Interviewer: Which surface does this minibinder cover? The target is an SH3 domain-containing protein from Bacillus, possibly just one domain of it.

Target: MTISLGRVYIQGDNINVRKGPSKNYDVVRQVKKSDTFLVSQKQDGWIELEGNSEWVYDDSSYLQFLENTELDIATINGMGINVRKGPSRNYDVVKQLNKTDEIIKYDVYRVFNGWLNIGENQWIYYNPLYIIYV

Starting binder: MLTEEEREFFAGKVKELAEMDFKEKDKTLRSLSTEQKESFAIFLKQEEIQSTDKKSADLYDFLRIKLRQIIAEDEKNNQ

Backbone model:
Amino acid sequence: MTISLGRVYIQGDNINVRKGPSKNYDVVRQVKKSDTFLVSQKQDGWIELEGNSEWVYDDSSYLQFLENTELDIATINGMGINVRKGPSRNYDVVKQLNKTDEIIKYDVYRVFNGWLNIGENQWIYYNPLYIIYV
Amino acid sequence: MLTEEEREFFAGKVKELAEMDFKEKDKTLRSLSTEQKESFAIFLKQEEIQSTDKKSADLYDFLRIKLRQIIAEDEKNNQ
């Protein structure tokens, strides 16, 4: 997952979402005021939502795109930290993380219900005893 | 460390900001003192990590990121 460029906050209604970064691509749905998304790519003034081949034109009259200049960082400081497919204990564990002699850091893209998103379908529970989150 | 009074003040500020458009949000955030901006950023990060509601989490995320950008601008201007 390459959702590292920033966040977009929709201000208008009936904003077209297209399959690609131009008006020549089909509209696949619309988004509305108060919708928000992580941004995975930017091309020719178009921004891709969530890495889903869903593109909107970057126009401040109907959205606010806030580029990340610095991401929050989770540093692994414990053993046996479960990485789950989603932000709860009901999601499958996909791997475990362990502290090593080399410092292990992850960019944090989203935070929800005490969970930190560190990659596509990869969430760790924030516990300050085992994770340094800055 | 945020006091209970500070938390109440910032919780009220979030309620006000939630009803504003983006231009008004920007103006309101910029009007805070340097100390208030830094404390509010701490408050927003704490609230976001505990949030169980998507609408609230998205609002905290927007405000926190926007505030971070404003603080960086202020630091550049003050050297």

Designer: It covers a patch of strands and loops, with target residues Y9, L66, V111 and Y133 offering hydrophobic surface and R7 and D72 supplying charge. The binder's third and fourth helices make most of the contact. All structures and outcomes here come from computer prediction, and real binding may differ.

Interviewer: Take the binder's F62D, in helix 4. Is that mutant worth pursuing?

Designer: No, it is predicted to bind far worse. F62 rests against the target's Y9 and L66, and its backbone hydrogen-bonds to Y9. With aspartate, the model cannot place the binder reliably, probably because a charge suits that hydrophobic spot poorly.

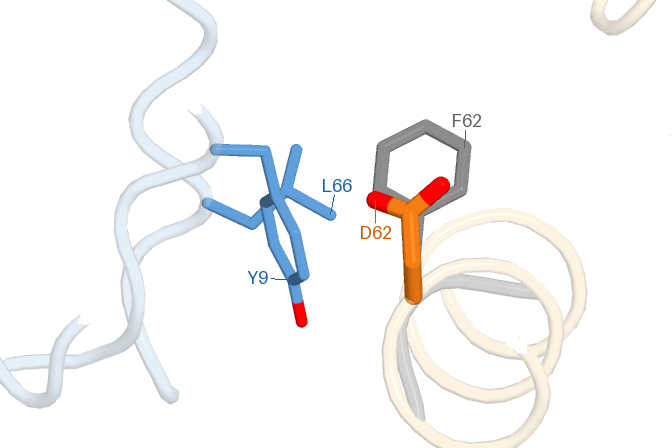
F62D overlaid on the earlier pose beside Y9 and L66, with the old side chain gray, the new one orange and target residues blue. These views use one predicted model apiece and draw its polar contacts as dashes; the text follows the consensus of the predictions, so the two can differ.

Interviewer: Might F22D, in helix 2, be expected to bind more poorly?

Designer: No, binding should be similar. The ring lies against the target's Y9, Q11 and Q64, whereas aspartate hydrogen-bonds to Q64. The ring seems dispensable, but with no gain, F22 stays.

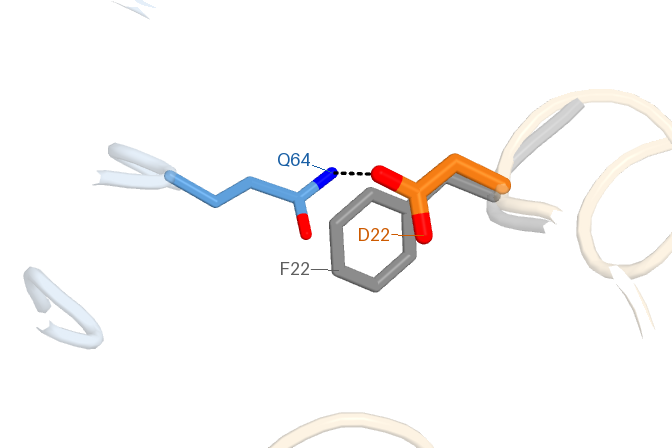
F22D beside the target's Q64, with the old binder overlaid on the new pose.

Interviewer: Rate R68K, in helix 4: helps, hurts or neutral?

Designer: Neutral, by prediction. Lysine keeps the salt bridge to the target's D72 and drops arginine's hydrogen bond to the E70 backbone, which apparently matters little.

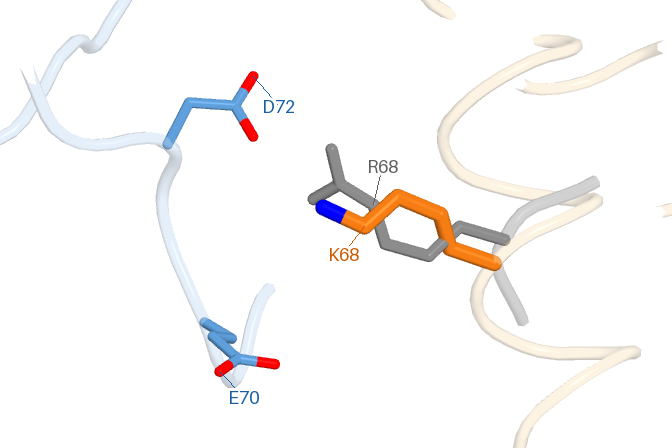
R68K with the target's E70 and D72.

Interviewer: True or false: E48R, in helix 3, would outperform the starting design.

Designer: True, by a large predicted margin. Glutamate only leans on the target's V111. Arginine keeps that contact and adds a salt bridge to D72 and a hydrogen bond to Y133, which plausibly outweigh its closeness to the positive R7. The binder's K45 meanwhile trades D72 for the backbone of Y133. This becomes the best design so far.

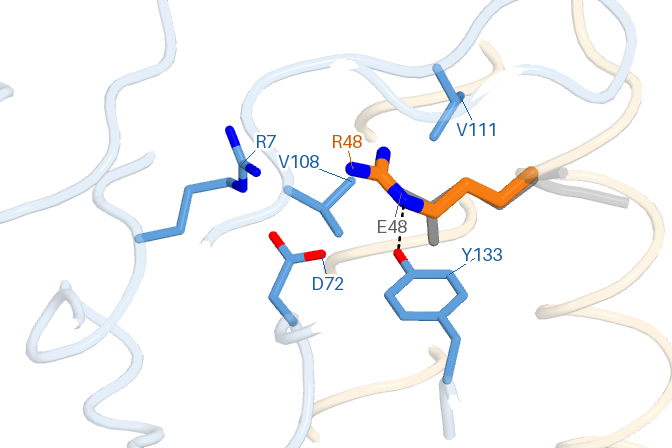
E48R among the target's R7, D72, V111 and Y133.

Interviewer: Is I49V, next door, worth pursuing?

Designer: No, predicted binding is much worse. Valine keeps the backbone hydrogen bond to the target's G114, still touches Y126 and Y133, and even adds L116. The contacts don't explain the loss, though the smaller side chain may fit less snugly.

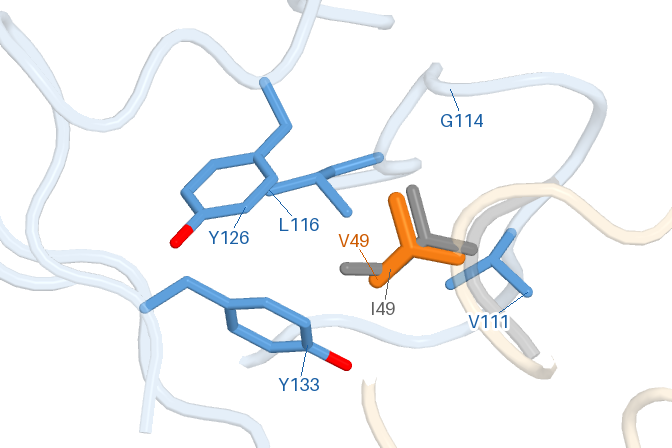
I49V with the target's G114, L116, Y126 and Y133.

Interviewer: Might R64K, in helix 4, be expected to weaken binding?

Designer: Yes, far poorer binding is expected. Arginine hydrogen-bonds to the backbone of the target's L71 and V134 and forms a salt bridge with D72. Lysine holds only V134. Charge alone seems insufficient: arginine's broad, branched tip can engage several partners at once.

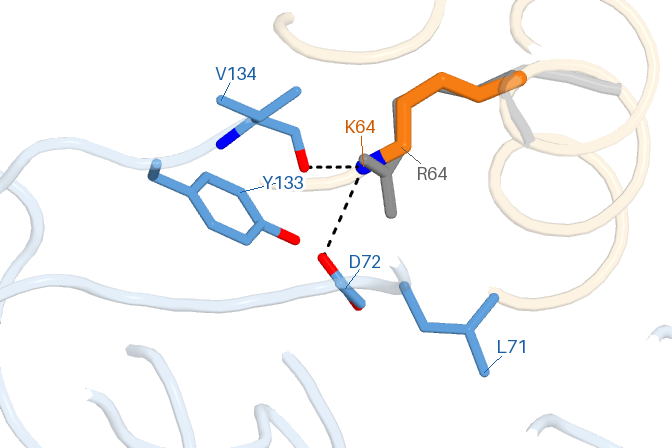
R64K with the target's L71, D72 and V134.

Interviewer: How do you rate D58I, also in helix 4?

Designer: It hurts in the prediction. Isoleucine touches the target's Y9 and T36 but cannot make aspartate's hydrogen bond to T36, and the binder's K54 loses its bond to the target's S34 backbone. These polar links may be worth more than extra hydrophobic contact.

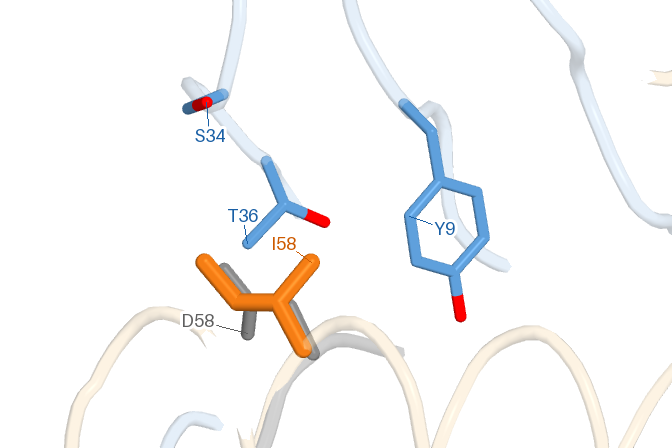
D58I with the target's Y9, S34 and T36.

Interviewer: True or false: R68H would beat the best design so far.

Designer: True, it is predicted to bind better. In this design R68 merely rests on the target's L71. Histidine keeps that contact and hydrogen-bonds to E70, perhaps because its compact ring holds a polar group in a suitable place. Although the binder's R64 loses its salt bridge to D72, H68 is carried forward with R48.

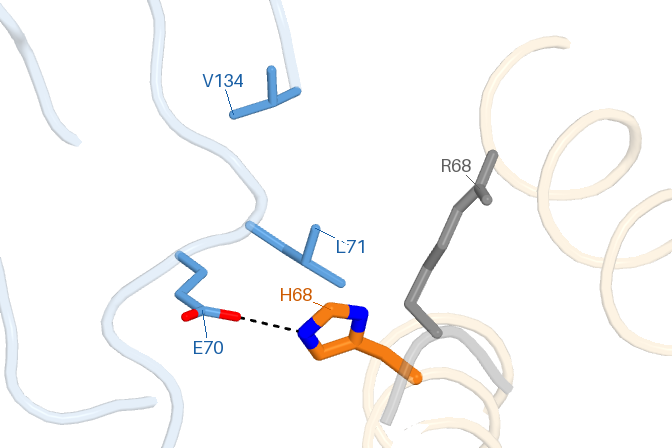
R68H beside the target's E70 and L71.

Interviewer: Is K66R, in the same helix, worth pursuing?

Designer: Not for binding; the prediction is about unchanged. Lysine grazes the target's L66 and arginine lies more fully against it, but the binder's I49 and R64 each lose a contact. K66 stays.

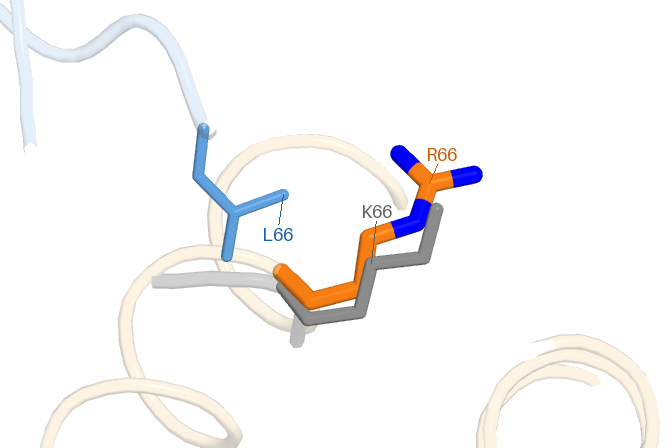
K66R beside the target's L66.

Interviewer: Might D61E, in helix 4, be expected to bind more poorly?

Designer: No, it should bind better. Aspartate forms a salt bridge with the target's R7 and a hydrogen bond with Y9. Glutamate gives up both and rests against D72, a like charge that aspartate also sits near. The contacts don't account for the gain, but E61 joins R48 and H68 in the best design so far.

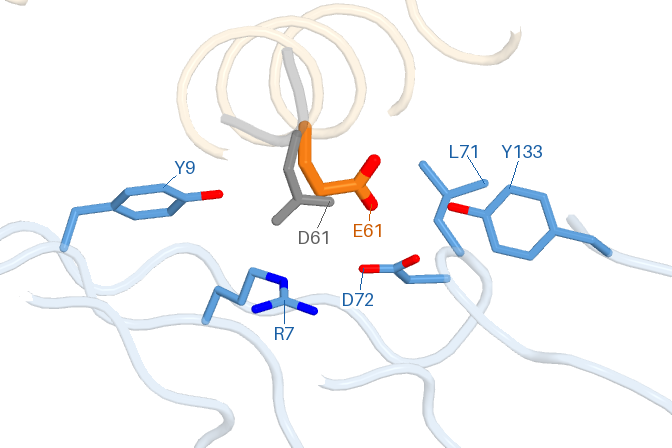
D61E with the target's R7, Y9 and D72.

Interviewer: With E61 in place, does K66R help, hurt or do neither?

Designer: It is neutral again in the model. Now lysine has the fuller contact with the target's L66 and arginine only brushes it, so either long, positive side chain seems acceptable.

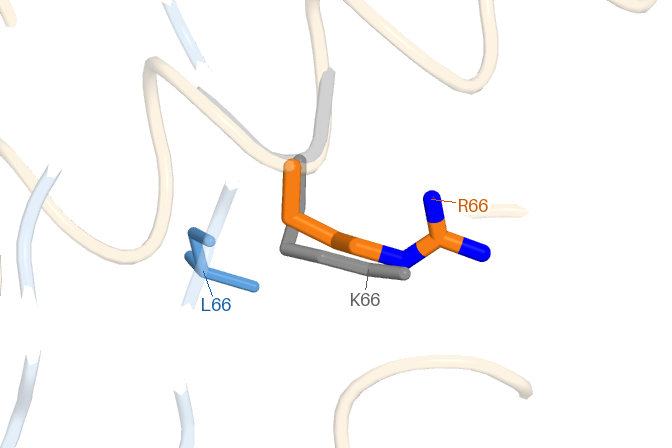
K66R in the E61 design, next to the target's L66.

Interviewer: True or false: F22I would outperform the best design so far.

Designer: False, the two are predicted to tie. Phenylalanine now lies only against the target's Q64, and isoleucine skims Q11 and Q64. This position appears peripheral.

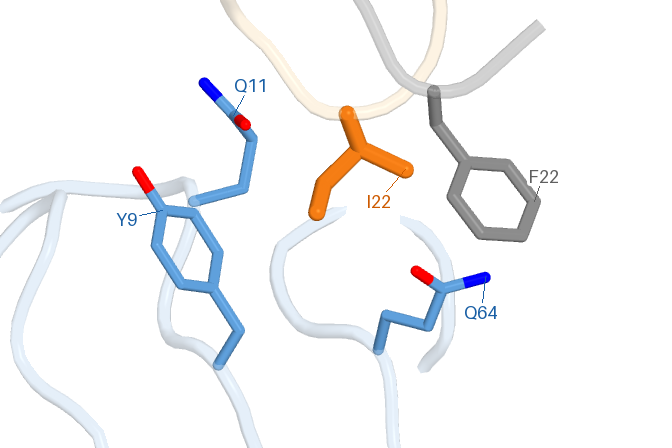
F22I near the target's Q11 and Q64.

Interviewer: Is R64N worth pursuing?

Designer: No, it is predicted to bind worse. Arginine here rests on the target's L71 and hydrogen-bonds to Y133 and the V134 backbone. Asparagine, probably too short, just grazes L71. The binder's E61 picks up R7 and Y9, but H68 loses its bond to E70.

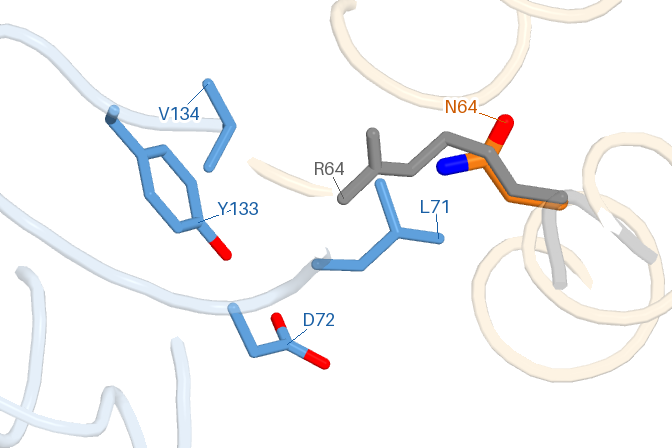
R64N with the target's L71, Y133 and V134.

Interviewer: Might R48N be expected to weaken binding?

Designer: Yes, poorer binding is expected. The salt bridge to the target's D72 and the hydrogen bond to Y133 disappear, leaving faint contact with V111 and Y133. Together with the original glutamate, this suggests the position benefits from both reach and positive charge.

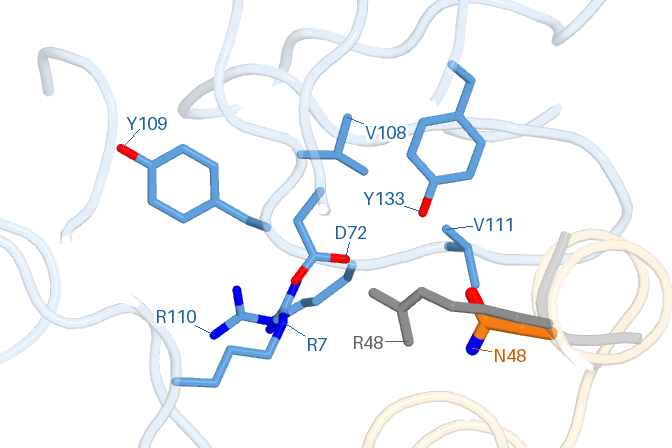
R48N among the target's R7, D72, V111 and Y133.

Interviewer: Rate K45E, in helix 3.

Designer: It hurts greatly in the prediction. Lysine lies along the target's Y133 and hydrogen-bonds to its backbone; with glutamate, no dependable binding arrangement emerges. Glutamate cannot donate that bond, and the acidic D72 in this region may repel it.

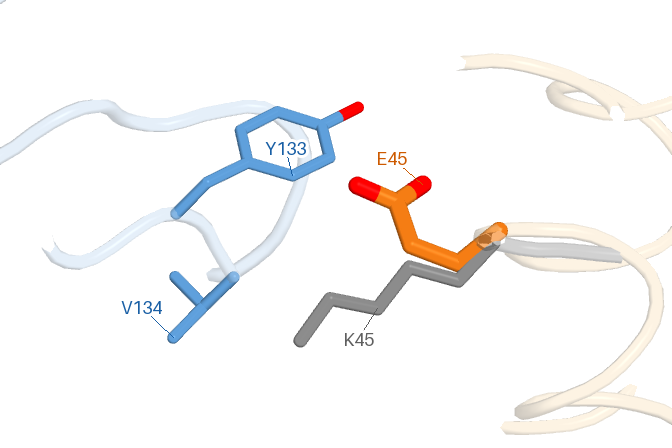
K45E overlaid on the earlier pose, beside the target's Y133 and V134.

Interviewer: True or false: F22L would bind better than the best design so far.

Designer: False, a tie is expected. Leucine touches the target's Q64 as phenylalanine does. The binder's D58 loses its hydrogen bond to T36 without evident cost, so that bond alone may not explain the D58I result.

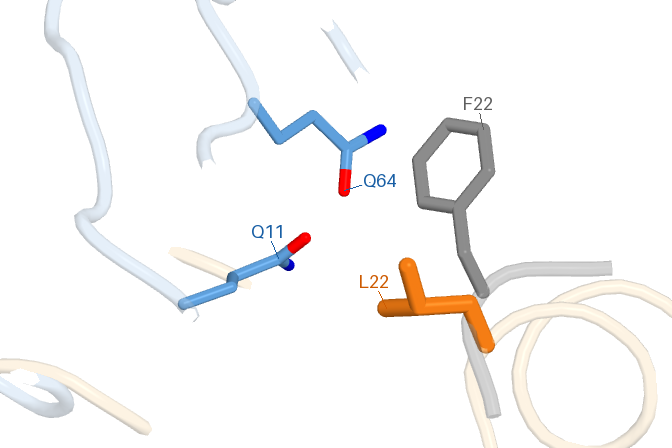
F22L near the target's Q11 and Q64.

Interviewer: Is E61A worth pursuing?

Designer: Not for binding, which is predicted to stay about the same. Alanine only brushes the target's Y9 and D72, yet matches glutamate, so the earlier gain may owe more to removing aspartate. The binder's H68 also loses its bond to E70, so that bond may not be histidine's whole advantage. E61 stays.

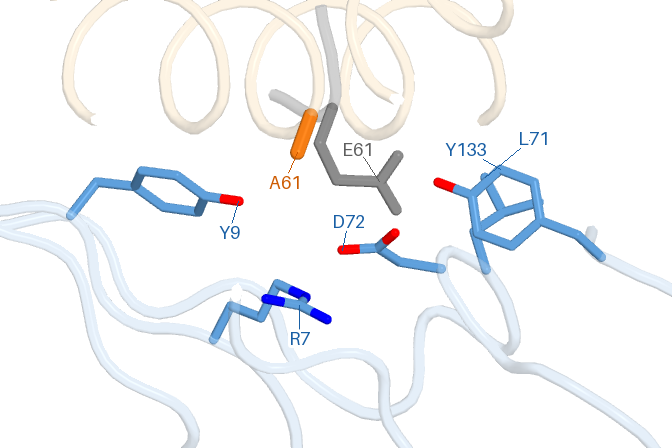
E61A with the target's R7, Y9 and D72.

Interviewer: Might I65L, in helix 4, be expected to bind more poorly?

Designer: No, binding should be similar. Both side chains sit against the target's L66 and N68, and leucine also reaches L71. Either hydrophobic shape seems to fit, and I65 is kept.

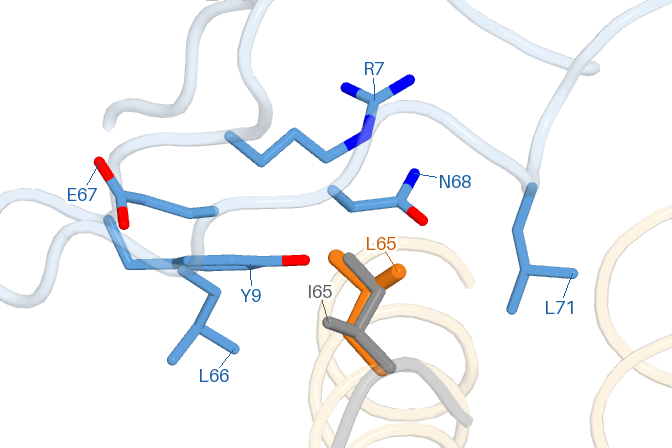
I65L with the target's L66, N68 and L71.

Interviewer: And R64S: helps, hurts or neutral?

Designer: It hurts, with a large predicted loss. Serine scarcely reaches the target's L71, and the hydrogen bonds to Y133 and V134 vanish. The binder's D58 and F62 lose their hydrogen bonds too, while E61 again turns to R7 and Y9. Like lysine and asparagine, serine apparently cannot reproduce arginine's network.

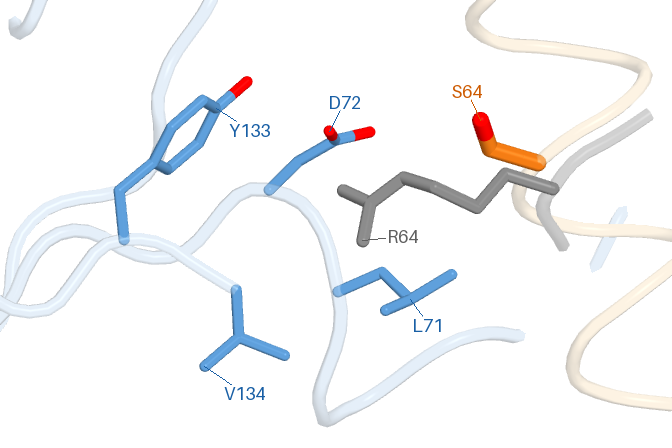
R64S with the target's L71, Y133 and V134.

Interviewer: Which design comes out best overall?

Designer: The one carrying E48R, R68H and D61E. It is predicted to bind far better than the start, and its interface is modelled with confidence.

Final binder: MLTEEEREFFAGKVKELAEMDFKEKDKTLRSLSTEQKESFAIFLKQERIQSTDKKSADLYEFLRIKLHQIIAEDEKNNQ

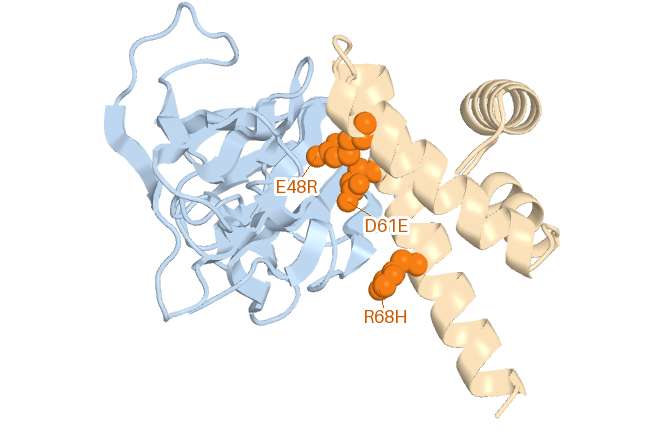
The final complex, with the target pale blue, the binder pale orange and the changed side chains as orange spheres.

Interviewer: So what does this target want from a binder?

Designer: The predictions favor long, positive hydrogen-bond donors facing the target's D72, Y133 and V134: lysine at binder position 45 and arginine at 48 and 64. They favor isoleucine at 49 against Y126 and Y133, and phenylalanine at 62 against Y9 and L66. Aspartate suits 58, beside T36, and histidine suits 68, beside E70 and L71. At 61, glutamate or alanine appears preferable to aspartate. Position 22 tolerates varied side chains, while 65 and 66 accept conservative replacements.

The predictions argue against acidic residues at 45, 48 or 62, trimming 48 or 49, isoleucine at 58, and giving up R64, even for lysine.